The target is pimeloyl-ACP methyl ester carboxylesterase.

Target sequence: MSSGHSVDVDGVRIAYDDRIPEGESAIESPPIVLVHGFASSRTNNWLDSGWYETLLEADRRVIALDCRGHGESGTPHDPAAYETDTMAKDVVALLDHLEIETADLLGYSMGGRLSLELLHTYPDRFNAGVLAGIGSATLSASDIGDAIADGLTADDPSNISNPVGRRFRTFAETTDNDLDALAACARARTPPADWEQVGEIDQPVAVVAGEDDDLVGDPEELADGFPNAEAVVVPGADHLTTVPDDRFSEGVVDFLEREGL

Starting nanobody, numbered sequentially along the chain: QVQLQESGGGLVQAGGSLRLSCAASGRISSNFDMGWFRQAPGTEREFVAAIDLLFGVTYYADSVKGRFTISIDKAKNTVYLQMNSLKPEDTAVYYCAAFEITSNLNLYEYWGQGTQVTVSS

This is the structural model for those sequences.
Amino acid sequence: MSSGHSVDVDGVRIAYDDRIPEGESAIESPPIVLVHGFASSRTNNWLDSGWYETLLEADRRVIALDCRGHGESGTPHDPAAYETDTMAKDVVALLDHLEIETADLLGYSMGGRLSLELLHTYPDRFNAGVLAGIGSATLSASDIGDAIADGLTADDPSNISNPVGRRFRTFAETTDNDLDALAACARARTPPADWEQVGEIDQPVAVVAGEDDDLVGDPEELADGFPNAEAVVVPGADHLTTVPDDRFSEGVVDFLEREGL
Amino acid sequence: QVQLQESGGGLVQAGGSLRLSCAASGRISSNFDMGWFRQAPGTEREFVAAIDLLFGVTYYADSVKGRFTISIDKAKNTVYLQMNSLKPEDTAVYYCAAFEITSNLNLYEYWGQGTQVTVSS
């Protein structure tokens, strides 16, 4: 049931899955929206790692989109199409299309940063958020986006001199994405979050990162900036191995249950 | 901090082979990429080969593909460059480099002092 579900947002097609738990009981928990990381997709990040099954078994309706530029979604090649507020608006437009007034969020990496934006900019649409694969690094600017984009657009991967660009090119090729769209996404200016923005998010938050994820900084430091948050550190996991780790998925389910969601 | 020391350079006839070694002192982990660069007189330093320690993927400049092989012995913290079918245009100072990718995707670069490779015709 992967093809055929989409919504147009300002001329960009946004592909998604909408999975409803089997059962006779009315679903009392809100839907959960899954937002994948850069150069990934709803399939690579969530479906293939078992997240749909885990959340459906926890009686959650699962909404998972391919972000613009990714997966089966539209692939504009203009960096202006990938500003943080534009990408965040896709999620709200999807909820409006599905007639969902409120949902919970689970975002990984790029999706974690977008979920932080969503909680702040659309506080009445989201009850709680799991911000995963991010930490204190999201509070600092990064200027590596051009190096990533140069790696993604290089004619020959062997000519990529910047190791971050090489690493992202290798990953992007395993996920069958439009490299030019990913490059536009990487060139887009994503402003860092700041402590005022973080401090204004009143919803319950879990900040999740792998113990060995050196890319994200300190998840506990980030969590401390929210009025109502906790940090979850996944033992021995890095930026990639955190996603399929059962302690991540179990931690998310536990967090949602503790918050009555 | 990482310190790098190259060895194995020298004079070799065209068509011959050399094996360069780069011993790293300090901790090397999956957040590092290791590589070889070279610089001939009057030119800019150019990429030769790299290995990504997270994915284990190797990369080669077009000019050396099929002739050079990069490898790592993690137990010895040593990166190798096997150079076969050497040509006079391979003559250069060869530098080992380590690139540490840290939080916020910052790069810290570590460079060796270089080892001369000279290929006579």
């Amino acid at each position: 049931m992967s093809s055929g579900h989409s919504v147009d947002v300002d001329g960009v097609r946004i592909a998604y899955d909408d999975r409803i738990p089997e059962g006779e009981s009315a679903i009392e928990s809100p839907p959960i929206v899954l937002v994948h990381g850069f150069a990934s997709s709803r399939t690579n990040n969530w479906l293939d790692s078992g997240w749909y099954e885990t959340l459906l078994e926890a009686d959650r309706r699962v909404i998972a989109l391919d972000c613009r530029g990714h997966g089966e979604s539209g692939t504009p090649h203009d960096p202006a199409a990938y500003e943080t507020d534009t990408m965040a608006k896709d999620v709200v437009a999807l909820l409006d299309h599905l007639e969902i007034e409120t949902a919970d969020l689970l975002g990984y990496s790029m999706g974690g940063r977008l979920s932080l934006e969503l909680l702040h900019t659309y506080p009445d649409r989201f009850n709680a958020g799991v911000l995963a694969g991010i930490g204190s690094a999201t509070l600092s600017a990064s200027d590596i986006g051009d190096a990533i984009a140069d790696g993604l657009t290089a004619d020959d991967p062997s000519n990529i001199s910047n190791p971050v660009g090489r690493r992202f090119r290798t990953f992007a090729e395993t996920t069958d994405n439009d490299l030019d769209a990913l490059a536009a996404c990487a060139r887009a200016r994503t402003p860092p979050a700041d402590w005022e923005q973080v401090g204004e998010i009143d919803q319950p938050v879990a900040v999740v990162a792998g113990e060995d994820d050196d890319l994200v900084g300190d998840p506990e430091e980030l969590a401390d900036g929210f009025p109502n948050a906790e940090a979850v550190v996944v033992p021995g996991a890095d930026h990639l191995t955190t996603v399929p780790d059962d302690r991540f998925s179990e931690g998310v389910v536990d967090f949602l249950e503790r918050e009555g969601l | 901090q990482v310190q790098l020391q190259e060895s194995g350079g020298g004079l070799v006839q065209a068509g011959g082979s050399l094996r360069l070694s780069c011993a790293a002192s300090g901790r090397i982990s999956s957040n590092f990429d290791m590589g070889w660069f070279r610089q001939a007189p009057g030119t800019e330093r150019e990429f030769v080969a790299a290995i990504d320690l997270l994915f284990g993927v190797t990369y080669y400049a077009d000019s050396v593909k099929g002739r050079f092989t990069i490898s790592i012995d993690k137990a010895k913290n040593t990166v190798y460059l096997q150079m076969n079918s050497l040509k006079p245009e391979d003559t250069a100072v060869y530098y080992c480099a380590a690139f540490e990718i840290t939080s916020n995707l910052n790069l810290y670069e570590y460079w060796g002092q270089g080892t001369q490779v000279t290929v006579s015709s």

All structures and binding outcomes here are computational predictions, and none has been measured.

Problem: Is a variant with F32Y in CDR1 and L53K in CDR2 predicted to bind worse than the starting design, our first template?

Solution: Yes, far worse. The binder's Phe32 forms a backbone hydrogen bond to target Arg167, which Leu53 only grazes. The variant cannot be placed reliably. Lysine may be repelled by that arginine, but neither change is tested alone.

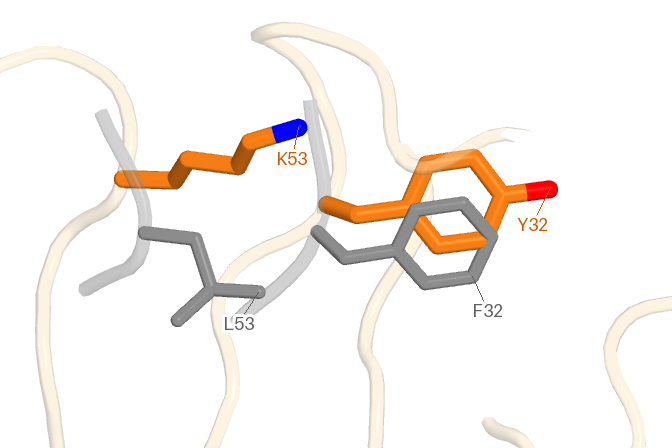
F32Y and L53K, with no target residue near enough to draw; close-ups show old side chains in gray, new ones in orange and target residues in blue. Each close-up shows one of several predicted models, with close polar atoms joined by dashes; the text goes by what most predictions agree on, which may be fewer bonds.

Problem: Assume T102D is introduced in CDR3. Is binding predicted to drop?

Solution: Yes, it is predicted to drop. The binder's Thr102 brushes target Asp214 and Leu215, and the aspartate variant has no dependable pose. Placing a negative charge beside Asp214 is a plausible cause.

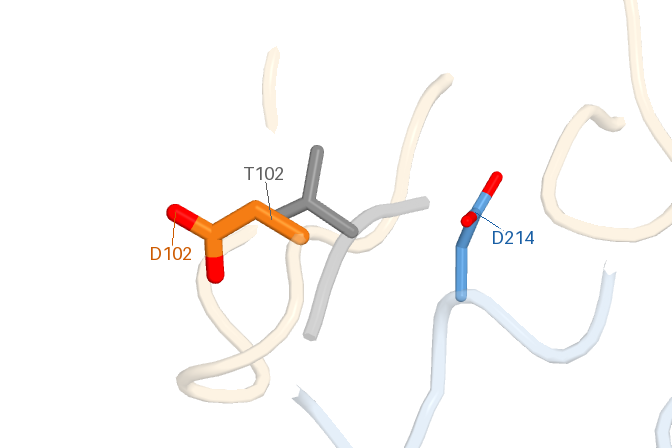
T102D beside target Asp214.

Problem: Is the L105W variant, changed in CDR3, expected to bind less or more avidly than the template?

Solution: More avidly, and it becomes the template. The binder's Leu105 rests against target Ile144, Phe168 and Leu215. Tryptophan keeps these neighbors and reaches Val164, suggesting that its larger rings fill this hydrophobic patch better. Binder Arg27 also gains a salt bridge to target Asp214.

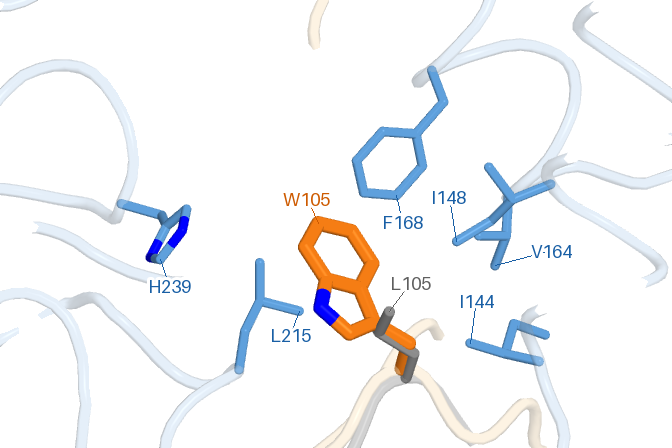
L105W with target Ile144, Val164, Phe168 and Leu215.

Problem: With N104M in CDR3, is the binder predicted to become less sticky toward the target?

Solution: Yes, less sticky. The binder's Asn104 hydrogen-bonds to the backbone of target Ser140 and Ala141, while its own backbone bonds to Ser142 and Leu215. Methionine loses this network and simply lies against Ala137 and Ser140. These target loops appear to need a polar partner.

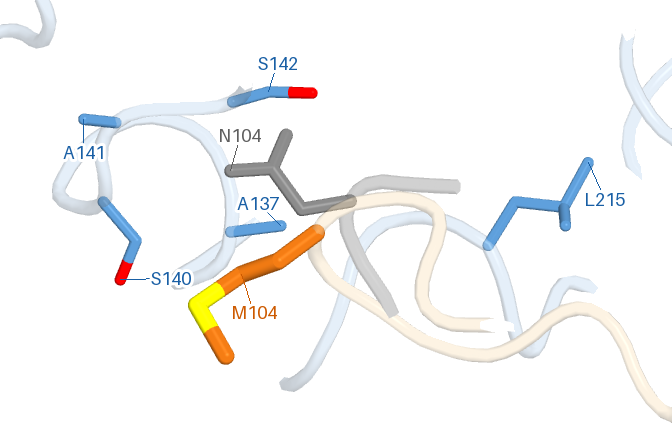
N104M with target Ala137, Ser140, Ala141, Ser142 and Leu215.

Problem: What is the predicted binding outcome of D52Q in CDR2?

Solution: A reduction. The binder's Asp52 forms a salt bridge with target Arg167. Neutral glutamine still touches that arginine and hydrogen-bonds to Thr170 and the Arg166 backbone, but this apparently cannot replace the charge pair. Binder Phe32 and Phe55 also lose their contacts with Arg167.

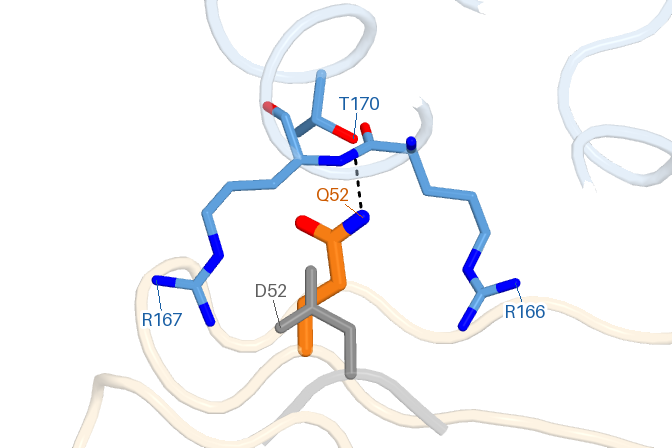
D52Q with target Arg166, Arg167 and Thr170.

Problem: Is the S103R variant, changed in CDR3, predicted to bind worse than the template?

Solution: No, better, and it is carried forward. The binder's Ser103 only skims target Ala137 and the loop from Asp214 to Gly217. Arginine lies against Ala137 and Gly217, hydrogen-bonds to Ser136 and pairs backbone to backbone with Asp214. With no salt bridge of its own, it probably helps through reach and hydrogen bonding.

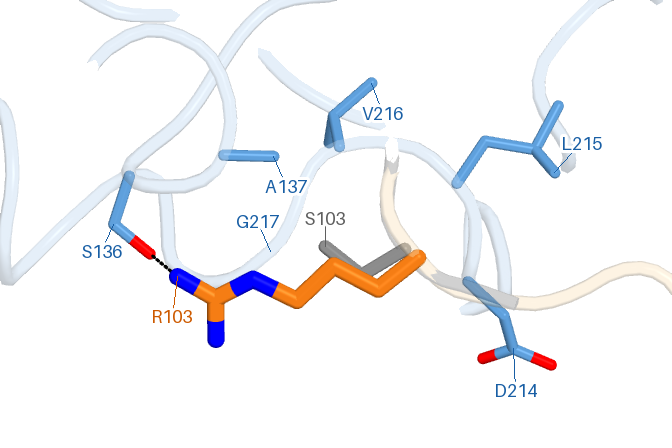
S103R with target Ser136, Ala137, Asp214 and Gly217.

Problem: Assume Y59L in CDR2 and T102I in CDR3 are introduced together. Is binding predicted to drop?

Solution: Yes, a drop is predicted. Like the tyrosine before it, binder Leu59 contacts target Pro157 and Arg166, and it adds Arg169. Binder Ile102 stays at the fringe of Asp214 and Leu215. Elsewhere, binder Leu54 gains target Arg167 while Ile101 loses Pro163. Losing the aromatic ring may matter, but these contacts do not settle the cause.

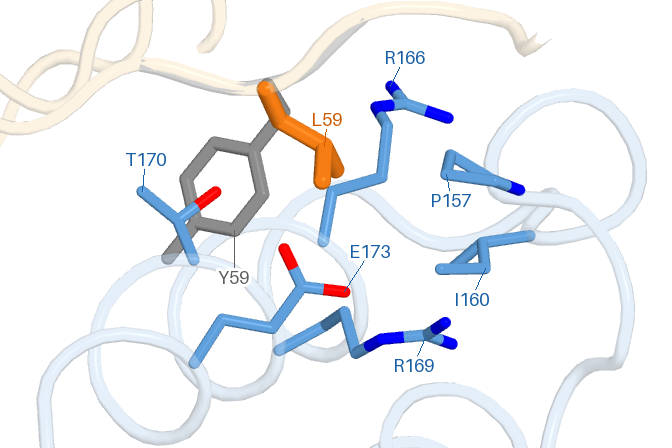
Y59L near target Pro157, Arg166 and Arg169, with the old binder laid onto the new pose.

Problem: With S30I and F32L in CDR1, is the binder expected to hold the target less or more avidly?

Solution: Less avidly. The binder's Ser30 hydrogen-bonds to target Asp238 and, through its backbone, to Arg167, whereas isoleucine makes no lasting contact. Leu32 keeps its backbone bond to Arg167 and settles against that residue and Pro163. Binder Asp33 loses its salt bridge to Arg167, and Ile101 leaves target Pro163 and Val164. The losses seem to outweigh new contacts from binder Asn31, Leu54 and Asp62, though neither change can be singled out.

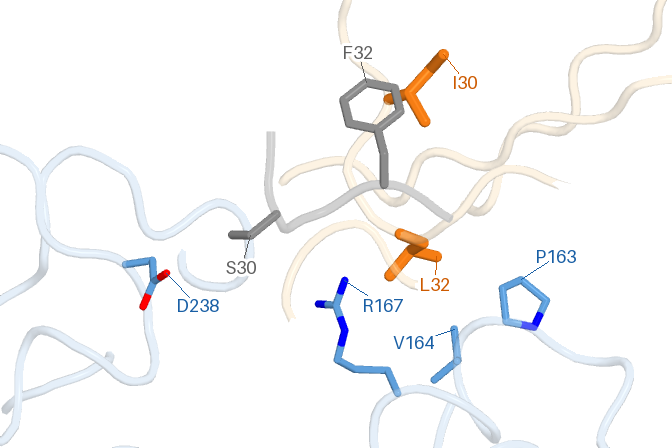
S30I and F32L with target Pro163, Val164, Arg167 and Asp238.

Problem: With Y59E in CDR2, is the binder predicted to become less sticky?

Solution: Yes, much less sticky. The binder's Tyr59 leans on target Pro157 and Arg166, and the glutamate variant finds no convincing pose. Despite the nearby arginine, a broad ring seems more useful here than a negative charge.

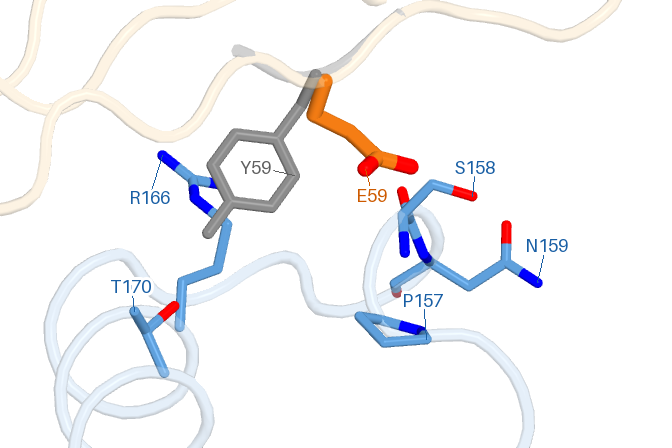
Y59E near target Pro157 and Arg166, with the variant laid onto the earlier design's pose.

Problem: What is the predicted binding outcome of D52Q together with L53G in CDR2?

Solution: A large reduction. Binder Gln52 again trades the salt bridge with target Arg167 for hydrogen bonds to Arg166 and Thr170, and binder Phe32 and Phe55 again lose Arg167. Position 53 hardly meets the target with either residue. Glycine may deepen the loss by loosening the loop, although the earlier D52Q round used a different template.

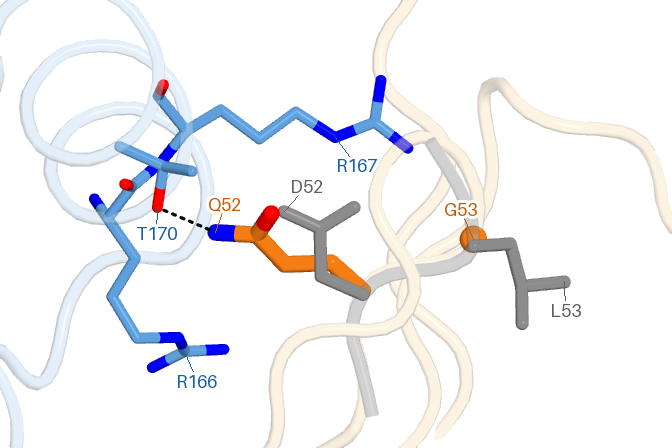
D52Q and L53G with target Arg166, Arg167 and Thr170.

Problem: Is the L54I variant, changed in CDR2, predicted to bind worse than the template?

Solution: Yes, far worse. The binder's Leu54 sits against target Leu240, whereas isoleucine contacts Arg167 instead. The two side chains are the same size, so the earlier branching of isoleucine may spoil a close hydrophobic fit.

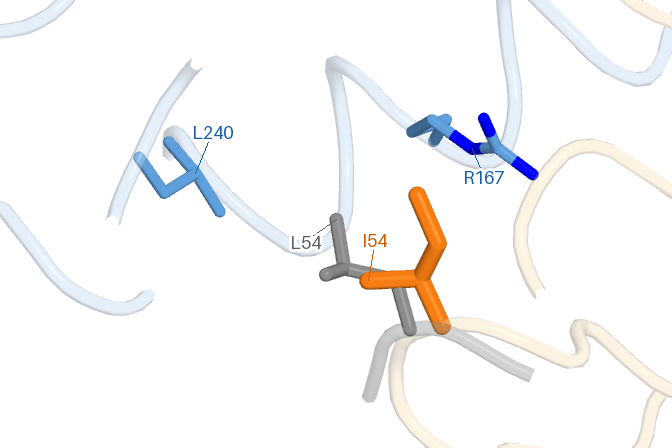
L54I with target Arg167 and Leu240.

Problem: Assume D33E in CDR1 and T102I in CDR3 are introduced. Is binding predicted to drop?

Solution: No, it is predicted to rise, and both changes enter the template. The binder's Asp33 touches target Pro163 and forms salt bridges with Arg166 and Arg167. Glutamate keeps Pro163 and Arg166 but lets go of Arg167, while Ile102 remains peripheral. Binder Leu54 gains contact with Arg167, Phe32 and Asp52 lose some, and Ile101 leaves Pro163. These shifts do not explain the gain, and neither change is isolated.

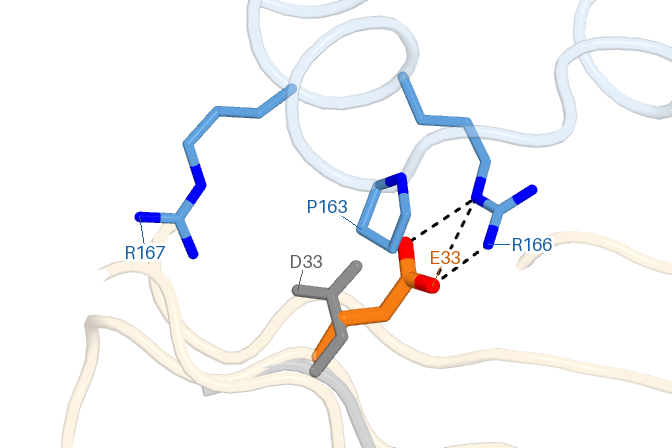
D33E with target Pro163, Arg166 and Arg167.

Problem: Is the N106G variant, changed in CDR3, expected to bind less or more avidly?

Solution: Less avidly. Neither residue makes sustained contact with the target, and binder Asn104 even gains a hydrogen bond to the backbone of target Ala141. Contacts therefore offer no explanation, but glycine may make CDR3 too flexible.

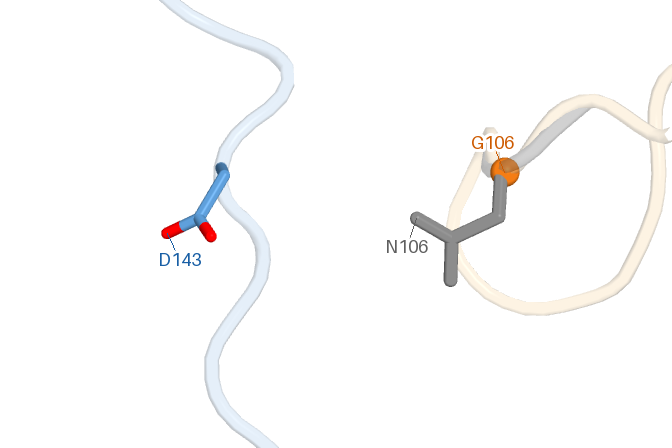
N106G near target Asp143.

Problem: With W105Y and Y108K in CDR3, is the binder predicted to become less sticky?

Solution: No, it becomes stickier, and this variant is the new template. Binder Tyr105 covers the same target residues as tryptophan: Ile144, Val164, Phe168 and Leu215. Position 108 has no stable target contact before or after, while binder Arg27 regains its salt bridge to target Asp214. The patch evidently accepts either aromatic residue, but the credit cannot be assigned to one change.

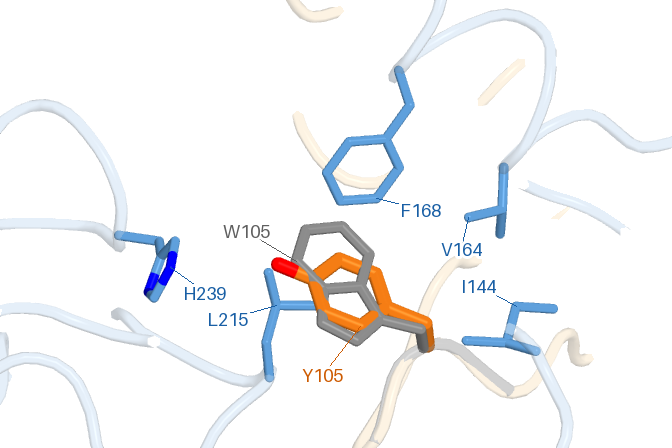
W105Y with target Ile144, Val164, Phe168 and Leu215.

Problem: What is the predicted binding outcome of S30Y in CDR1 with Y105M in CDR3?

Solution: A large reduction. Binder Tyr30 keeps serine's backbone bond to target Arg167, touches Asp238 and hydrogen-bonds to the Asp212 backbone. Met105 meets the same hydrophobic patch as tyrosine, but binder Arg27 loses its salt bridge to target Asp214. Bulk at position 30 or the missing ring at 105 could be responsible.

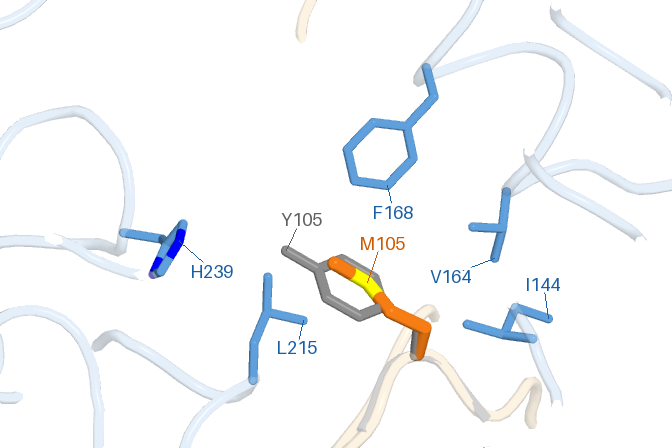
Y105M with target Ile144, Val164, Phe168 and Leu215.

The best design is the template from the W105Y and Y108K round. Relative to the start it carries D33E, T102I, S103R, L105Y and Y108K, and it is predicted to bind far better, with a confidently modelled interface.

Final sequence: QVQLQESGGGLVQAGGSLRLSCAASGRISSNFEMGWFRQAPGTEREFVAAIDLLFGVTYYADSVKGRFTISIDKAKNTVYLQMNSLKPEDTAVYYCAAFEIIRNYNLKEYWGQGTQVTVSS

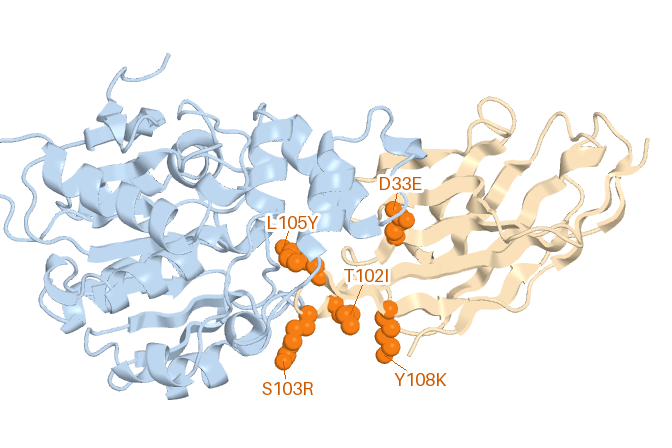
The final complex, with the target in pale blue, the binder in pale orange and side chains that differ from the start as orange spheres.

The predictions favor a binder that meets the target's Arg166 and Arg167 with acidic side chains, here Glu33 and Asp52, surrounded by hydrophobic ones. Binder Leu54 covers target Leu240, Phe55 covers Phe171, and Tyr59 lies against Pro157 and Arg166. In CDR3, they favor an aromatic residue at 105 for the target's Ile144, Val164, Phe168 and Leu215, asparagine at 104 for hydrogen bonds around Ser140, and a long arginine at 103 beside Ala137 and Gly217. Binder Arg27 pairs with target Asp214 in the best design.

The predictions argue against neutralizing binder Asp52, putting an acid at 59 or 102, swapping Leu54 for isoleucine, making 104 nonpolar or placing glycine at 106. Replacing Ser30, Phe32 or Leu53 also fares poorly, though only paired changes support that warning.